Interviewer: A tyrosine on a target helix touches both antibody chains. It belongs to a bacterial polymerase beta nucleotidyltransferase domain-containing protein, with this sequence: MQRLLTENIDRIRALCISYNVKSLFAFGSVCTDRFNEESDVDLLISFNPMEYGEYADTYFELAEKFENLLHRPVDLVTDKSLSNPYFIESINQTKTLIYGA

The starting antibody Fv is: VH: QVQLVQSGAEVKKPGSSVKVSCKASGGKFRKYLIHWVRQAPGQGLEWMGIIIPILDSRYYNQRFKGRVTITADESTSTAYMELSSLRSEDTAVYYCAREPIRYDLVDAPTVWGQGTLVTVSS VL: DIVMTQTPLSLSVTPGQPASISCRSSQSLVDDNGITLLHWYLQKPGQSPQLLIYEASNLASGVPDRFSGSGSGTDFTLKISRVEAEDVGVYYCMQELKTPATFGQGTKLEIK

Predicted starting complex, target first:
Amino acid sequence: MQRLLTENIDRIRALCISYNVKSLFAFGSVCTDRFNEESDVDLLISFNPMEYGEYADTYFELAEKFENLLHRPVDLVTDKSLSNPYFIESINQTKTLIYGA
Amino acid sequence: QVQLVQSGAEVKKPGSSVKVSCKASGGKFRKYLIHWVRQAPGQGLEWMGIIIPILDSRYYNQRFKGRVTITADESTSTAYMELSSLRSEDTAVYYCAREPIRYDLVDAPTVWGQGTLVTVSS
Amino acid sequence: DIVMTQTPLSLSVTPGQPASISCRSSQSLVDDNGITLLHWYLQKPGQSPQLLIYEASNLASGVPDRFSGSGSGTDFTLKISRVEAEDVGVYYCMQELKTPATFGQGTKLEIK
Repeated sequence: MQRLLTENIDRIRALCISYNVKSLFAFGSVCTDRFNEESDVDLLISFNPMEYGEYADTYFELAEKFENLLHRPVDLVTDKSLSNPYFIESINQTKTLIYGA
Repeated sequence: QVQLVQSGAEVKKPGSSVKVSCKASGGKFRKYLIHWVRQAPGQGLEWMGIIIPILDSRYYNQRFKGRVTITADESTSTAYMELSSLRSEDTAVYYCAREPIRYDLVDAPTVWGQGTLVTVSS
Repeated sequence: DIVMTQTPLSLSVTPGQPASISCRSSQSLVDDNGITLLHWYLQKPGQSPQLLIYEASNLASGVPDRFSGSGSGTDFTLKISRVEAEDVGVYYCMQELKTPATFGQGTKLEIK
């Protein structure tokens, strides 16, 4: 896990608590030695149940908070948006837990 | 809009190797899955494998018994498929196809390259 | 490997008439989330395959609404409500649930 994430881990977890996050994982280059100053931060997120209107606001606010915290573009992917079985299998073998179960 | 442009036709001898390139023009490459599919003359479609550049992951059709190697170069937005130990039965048109990973409700290969004819003859 | 069986293998249709193509898989194509990973492609003469239907029933962008897909589990159907001259080619079903992904044998559609 990159230093960018580990140095900010307490604040990342506090945001997760505040925004009703069930789990947060890092994936992609931020989990590898290929990560550099030009790389996006790729995060896989799942939320605890919430009402319809709250979900959209929660998602966009949290994405902005992560970008402000990390000073990098953040690509916040929900587990519900994943459907390709090759991608699902591969991400489940390579992702790194940041917050949750 | 993204197009996939493949390298030109090749004629090869049995036992040699071929490496076909697939370049994405007008778009980023790393957030897509790239499939390789071939079609022998007059025959149907045969899936060869897939690369997931963002995860540096690959899956292959075991029918090829390790003769297929799929790679990608993000800096040039180019995927490659190399088929080794060529046989006459490997004569086919080889296609690459791009599939979105996310933010898109389409979870199937959507953009295909023009195809690359590889002819294996002695 | 999941075997995909298409019927008929060849189809000759008068313009304006309907056509129907069947695809059967050797096992269910429904994933753990209830998504059916069955797609339909058309390969027109001399061209690369083009996506028509994804996830059994969703019409791909730019595809005319005279095309429709139905079915679930192991039995799937592609329908063309009114065949036009531009529909000539070979139709393939494809499963993307299990490695390796596999295609049906193809159904050649011709105009009478």

What surrounds that tyrosine?

Designer: Numbering each chain sequentially, it is target Tyr86, enclosed by heavy-chain Trp47, Ile50, Ile52 and Tyr59 and light-chain CDR-L3. Nearby, CDR-H2 covers target Phe27 and Phe87, while CDR-H1 meets target Asp40, Asp42 and Asp75. All structures and binding effects here are computed estimates, not measurements.

Interviewer: Do heavy-chain D107I and light-chain E96G together affect binding at all?

Designer: Yes, predicted binding weakens greatly. Heavy-chain Asp107 normally hydrogen-bonds to target Ser83, and light-chain Glu96 to target Asn84. Neither new side chain can do that, but without a reliable pose the cause stays uncertain. The start remains our reference.

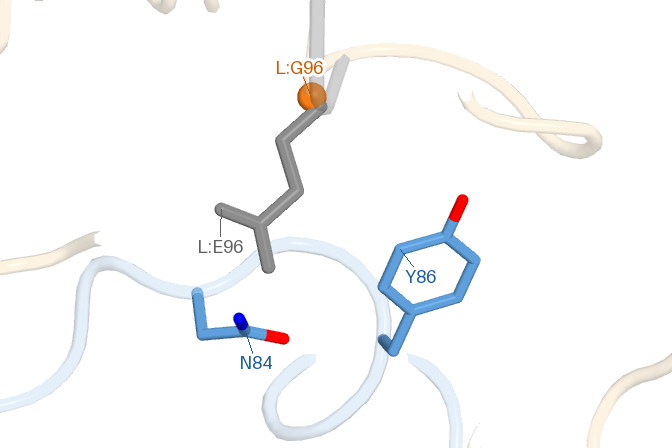
Light-chain E96G, with the old side chain gray, the new residue orange, and target Asn84 and Tyr86 blue. Only one of the repeated predictions is pictured each time, with dashes for its possible hydrogen bonds; the text follows the consensus of the predictions, so the two can differ.

Interviewer: Any penalty from heavy-chain Y103A with light-chain E96I?

Designer: None; it's a predicted bonus, and this variant becomes the reference. Heavy-chain Tyr103 only grazes target Val77, whereas alanine packs against target Ser83 and bonds backbone to backbone with Ser81. Light-chain Ile96 trades the Asn84 bond for a backbone bond to target Tyr86. The loops may settle better, though neither edit earns separate credit.

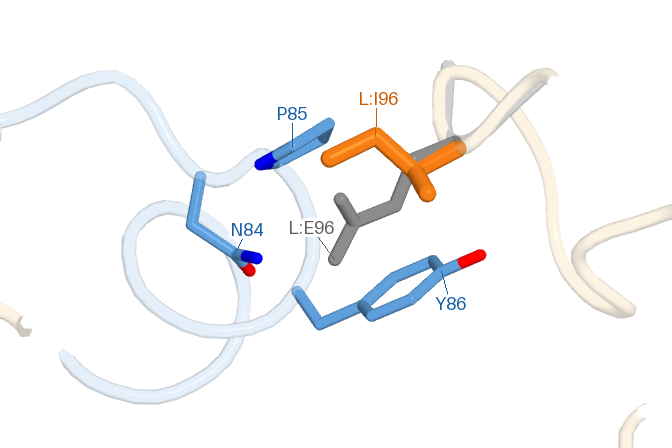
Light-chain E96I beside target Asn84, Pro85 and Tyr86.

Interviewer: Would light-chain T99E compromise the hold?

Designer: Unlikely; the modelled hold stays similar, so the reference stands. Glutamate contacts target Tyr86 more fully than threonine, but approaches negatively charged target Glu89, and hydrogen bonds to Tyr86 disappear elsewhere. These effects may cancel.

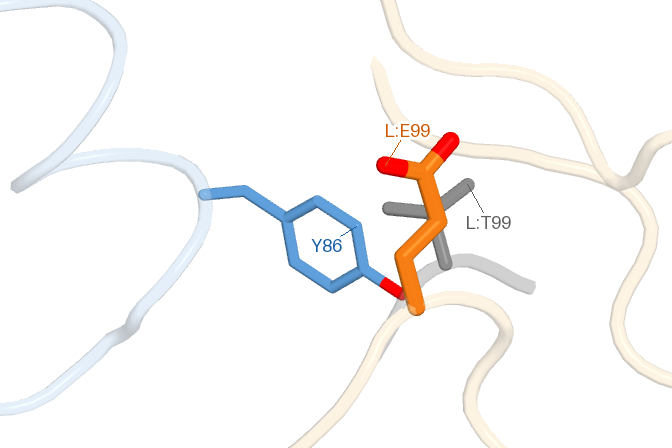
Light-chain T99E beside target Tyr86.

Interviewer: Should I prioritize heavy-chain R102L?

Designer: No particular reason; predicted binding is about unchanged, and we keep the reference. Arginine here only brushes target Tyr59, Asp75 and Ser81. Leucine finds a hydrophobic partner in target Val77, apparently without net benefit.

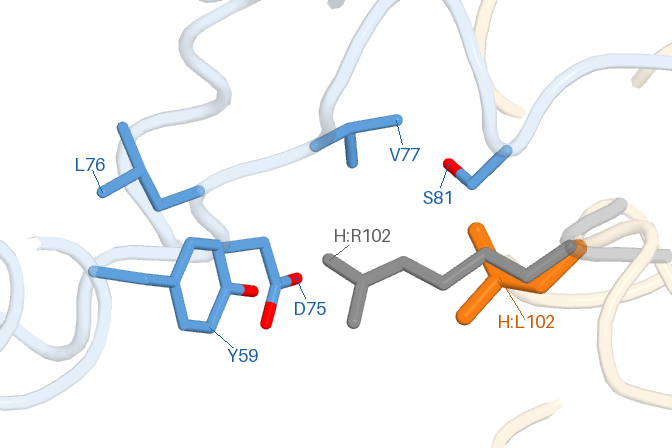
Heavy-chain R102L near target Tyr59, Asp75, Val77 and Ser81.

Interviewer: Are heavy-chain I54V and E99T together neutral?

Designer: No, they're predicted to be very detrimental. In the reference, heavy-chain Ile54 lies against target Phe27, Asp42 and Phe87, and heavy-chain Glu99 hydrogen-bonds to target Asn84. The shorter replacements may not reach, although no dependable pose confirms that.

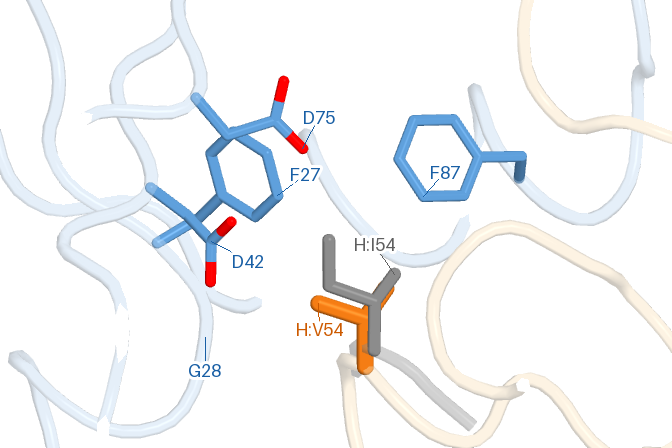
Heavy-chain I54V near target Phe27, Asp42 and Phe87.

Interviewer: Does heavy-chain P109K do anything to binding?

Designer: Yes, it strengthens predicted binding and joins the reference. Neither residue touches the target steadily. Elsewhere, light-chain Ile96 gains packing against target Pro85, while some hydrogen bonds to target Ser83 and Tyr86 vanish. Replacing proline might relax CDR-H3, but the contacts don't explain the gain.

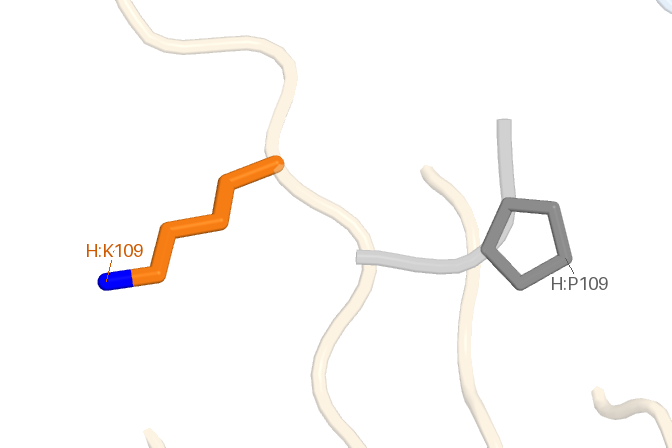
Heavy-chain P109K, with the old binder overlaid on the new pose and no target residue near enough to draw.

Interviewer: Any penalty from heavy-chain I52M with I54S?

Designer: Yes, a predicted penalty. Methionine keeps isoleucine's contacts with target Tyr86 and Phe87 and adds Ser90. Serine, however, loses the packing against target Phe27 and Asp42 and scarcely reaches Phe87. Uncovering those aromatic rings is a plausible cost.

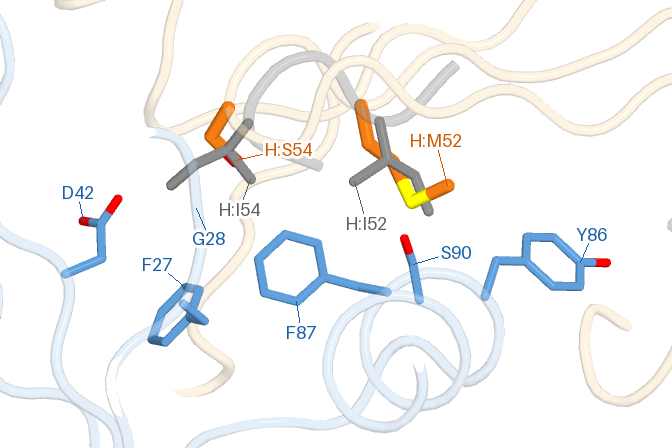
Heavy-chain I54S and I52M near target Phe27, Tyr86, Phe87 and Ser90.

Interviewer: Would heavy-chain K31Y with light-chain P100M compromise the hold?

Designer: Likely, by the predictions. Heavy-chain Lys31 forms salt bridges with target Asp40 and Asp75; tyrosine hydrogen-bonds and packs with Asp75 but offers no charge, which may matter. Light-chain Met100 also loses proline's faint contact with target Tyr86, and heavy-chain Tyr59 stops packing against target Tyr86 and Glu89.

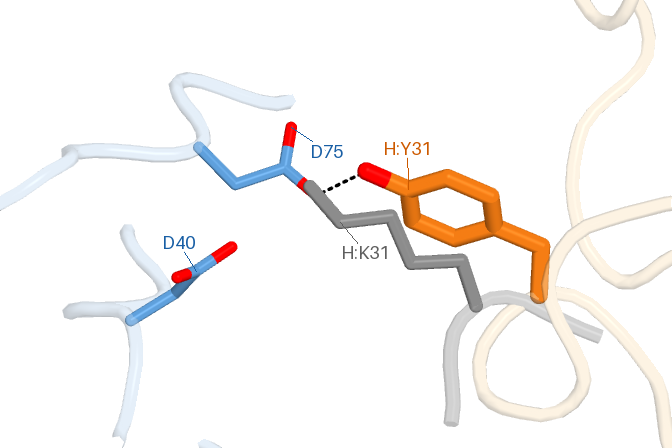
Heavy-chain K31Y beside target Asp40 and Asp75.

Interviewer: Should I prioritize heavy-chain L33R and D104K with light-chain L37I?

Designer: No, predicted binding falls steeply. In the reference, heavy-chain Leu33 rests on target Asn84, heavy-chain Asp104 skims target Ser81, and light-chain Leu37 meets target Pro85. Arginine might crowd this stretch, but the variant cannot be placed reliably, and any of the edits could contribute.

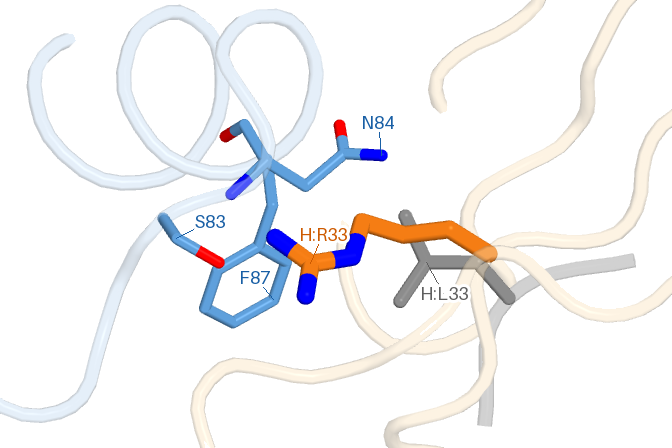
Heavy-chain L33R, overlaid on the earlier design's pose, near target Ser83, Asn84 and Phe87.

Interviewer: Is heavy-chain L33S with I54R neutral?

Designer: No, it's strongly detrimental in the predictions. Serine replaces leucine's packing with a hydrogen bond to target Asn84, and arginine forms salt bridges with target Asp42 and Asp75. Yet isoleucine's contacts with target Phe27 and Phe87 go, and heavy-chain Glu99 releases Asn84. The new polar contacts apparently cannot compensate.

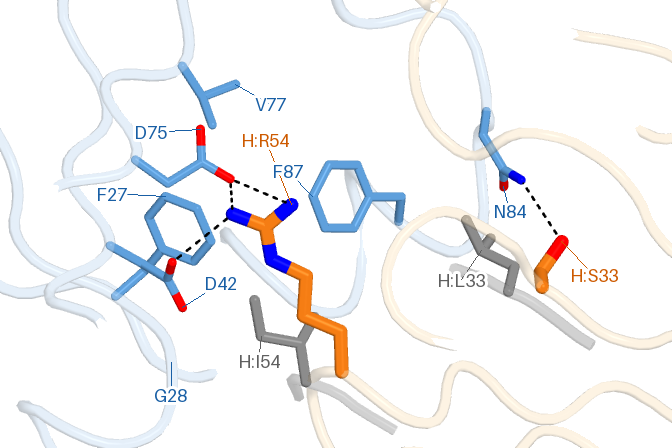
Heavy-chain I54R and L33S near target Phe27, Asp42, Asp75, Asn84 and Phe87.

Interviewer: Does heavy-chain F29L with light-chain T99E change binding?

Designer: Yes, computed binding strengthens, and both enter the reference. Heavy-chain position 29 has no stable target contact either way, and light-chain position 99 stays against target Tyr86. Heavy-chain Arg30 gains packing with target Asp40. Since T99E alone is neutral in an earlier background, F29L may help by adjusting CDR-H1, but that is inference.

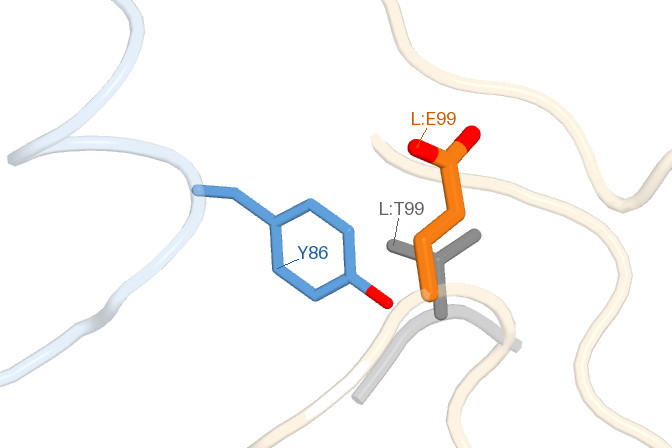
Light-chain T99E beside target Tyr86.

Interviewer: Any penalty from heavy-chain R102L with A103R?

Designer: None predicted, and no bonus either, so the reference stays. Leucine exchanges a hydrogen bond to target Tyr59 for contact with target Val77. Heavy-chain Arg103 touches target Ser83 and keeps alanine's bond to target Ser81, which uses only backbone atoms and so may tolerate the swap.

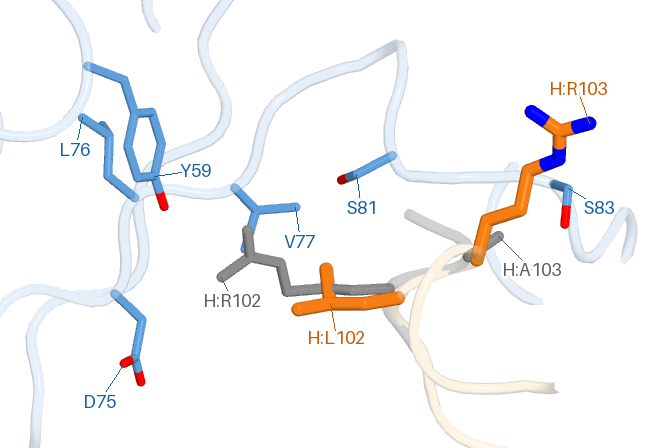
Heavy-chain R102L and A103R near target Tyr59, Val77, Ser81 and Ser83.

Interviewer: Would heavy-chain L55W with light-chain I96N compromise the hold?

Designer: Yes, the expected loss is severe. Heavy-chain Leu55 nestles among target Phe27, Phe87, Ser90 and Ile91, while light-chain Ile96 covers target Pro85. Tryptophan may be too bulky and asparagine too polar, though there is no trustworthy pose to check.

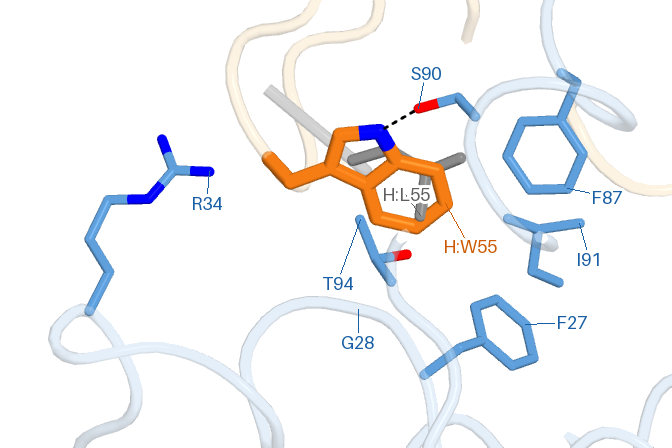
Heavy-chain L55W near target Phe27, Phe87, Ser90 and Ile91.

Interviewer: Should I prioritize heavy-chain D56I with I101L?

Designer: No, predicted binding falls. Heavy-chain Asp56 lightly contacts target Arg34; isoleucine packs there but lacks the complementary charge. Heavy-chain Leu101 meets target Phe87 as isoleucine does. Charge or shape could matter, but the contacts don't settle it.

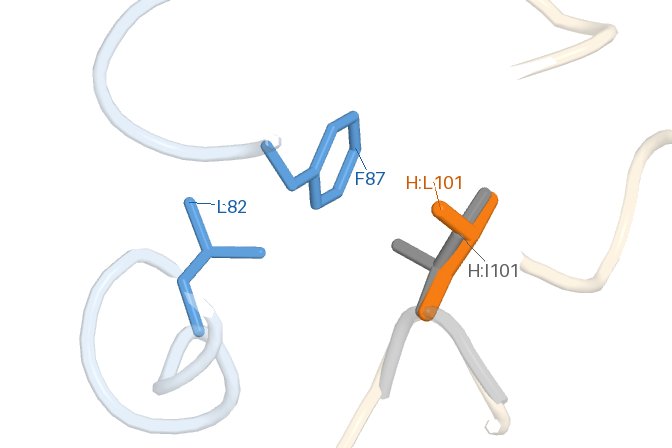
Heavy-chain I101L beside target Leu82 and Phe87.

Interviewer: Are heavy-chain R30E, R102L and D107G together neutral?

Designer: No, they're predicted to be beneficial, giving a new reference. Heavy-chain Glu30 gives up salt bridges to target Asp40 and Asp42 and sits near the like charges of Asp40 and Asp75. Heavy-chain Leu102 loses the bond to target Tyr59 and grazes Val77 and Ser81. Heavy-chain position 107 makes no lasting contact before or after. These contacts don't account for the improvement.

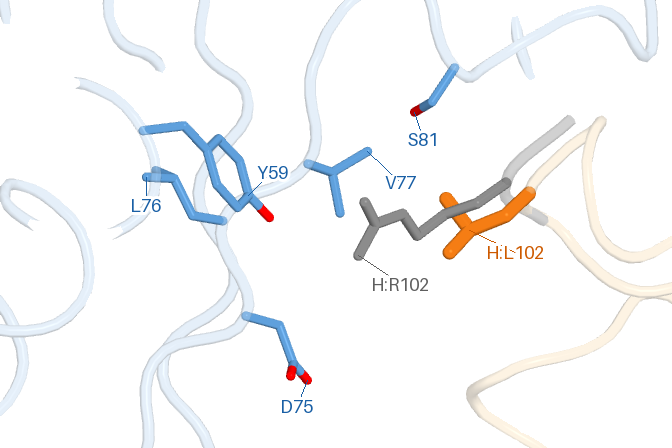
Heavy-chain R102L near target Tyr59, Val77 and Ser81.

Interviewer: Which variant is best overall?

Designer: That one, with predicted binding far better than the start's. It carries heavy-chain F29L, R30E, R102L, Y103A, D107G and P109K, plus light-chain E96I and T99E: VH: QVQLVQSGAEVKKPGSSVKVSCKASGGKLEKYLIHWVRQAPGQGLEWMGIIIPILDSRYYNQRFKGRVTITADESTSTAYMELSSLRSEDTAVYYCAREPILADLVGAKTVWGQGTLVTVSS VL: DIVMTQTPLSLSVTPGQPASISCRSSQSLVDDNGITLLHWYLQKPGQSPQLLIYEASNLASGVPDRFSGSGSGTDFTLKISRVEAEDVGVYYCMQILKEPATFGQGTKLEIK

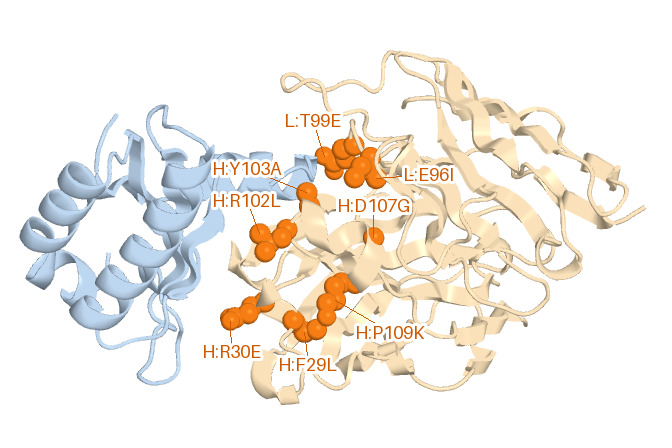
The final complex, with the target pale blue, the binder pale orange and side chains differing from the start as orange spheres.

Interviewer: What does this target want from a binder?

Designer: The predictions favor hydrophobic cover for its aromatic rings: heavy-chain Trp47, Ile50, Ile52 and Tyr59 around target Tyr86, and aliphatic heavy-chain Ile54, Leu55 and Ile101 over the patch formed by target Phe27 and Phe87. The best variant also sets light-chain Leu37 and Ile96 against target Pro85, bonds heavy-chain Glu99 to target Asn84, and joins the backbone of heavy-chain Ala103 to target Ser81. It pairs heavy-chain Lys31 with target Asp75 and heavy-chain Asp56 with target Arg34, though not every salt bridge proves necessary.

The predictions discourage shrinking or charging heavy-chain Ile54, enlarging heavy-chain Leu55, making heavy-chain Leu33 polar, or putting glycine or asparagine at light-chain position 96. Each warning comes from combined edits, but together they favor preserving the hydrophobic fit over adding polar contacts at its expense.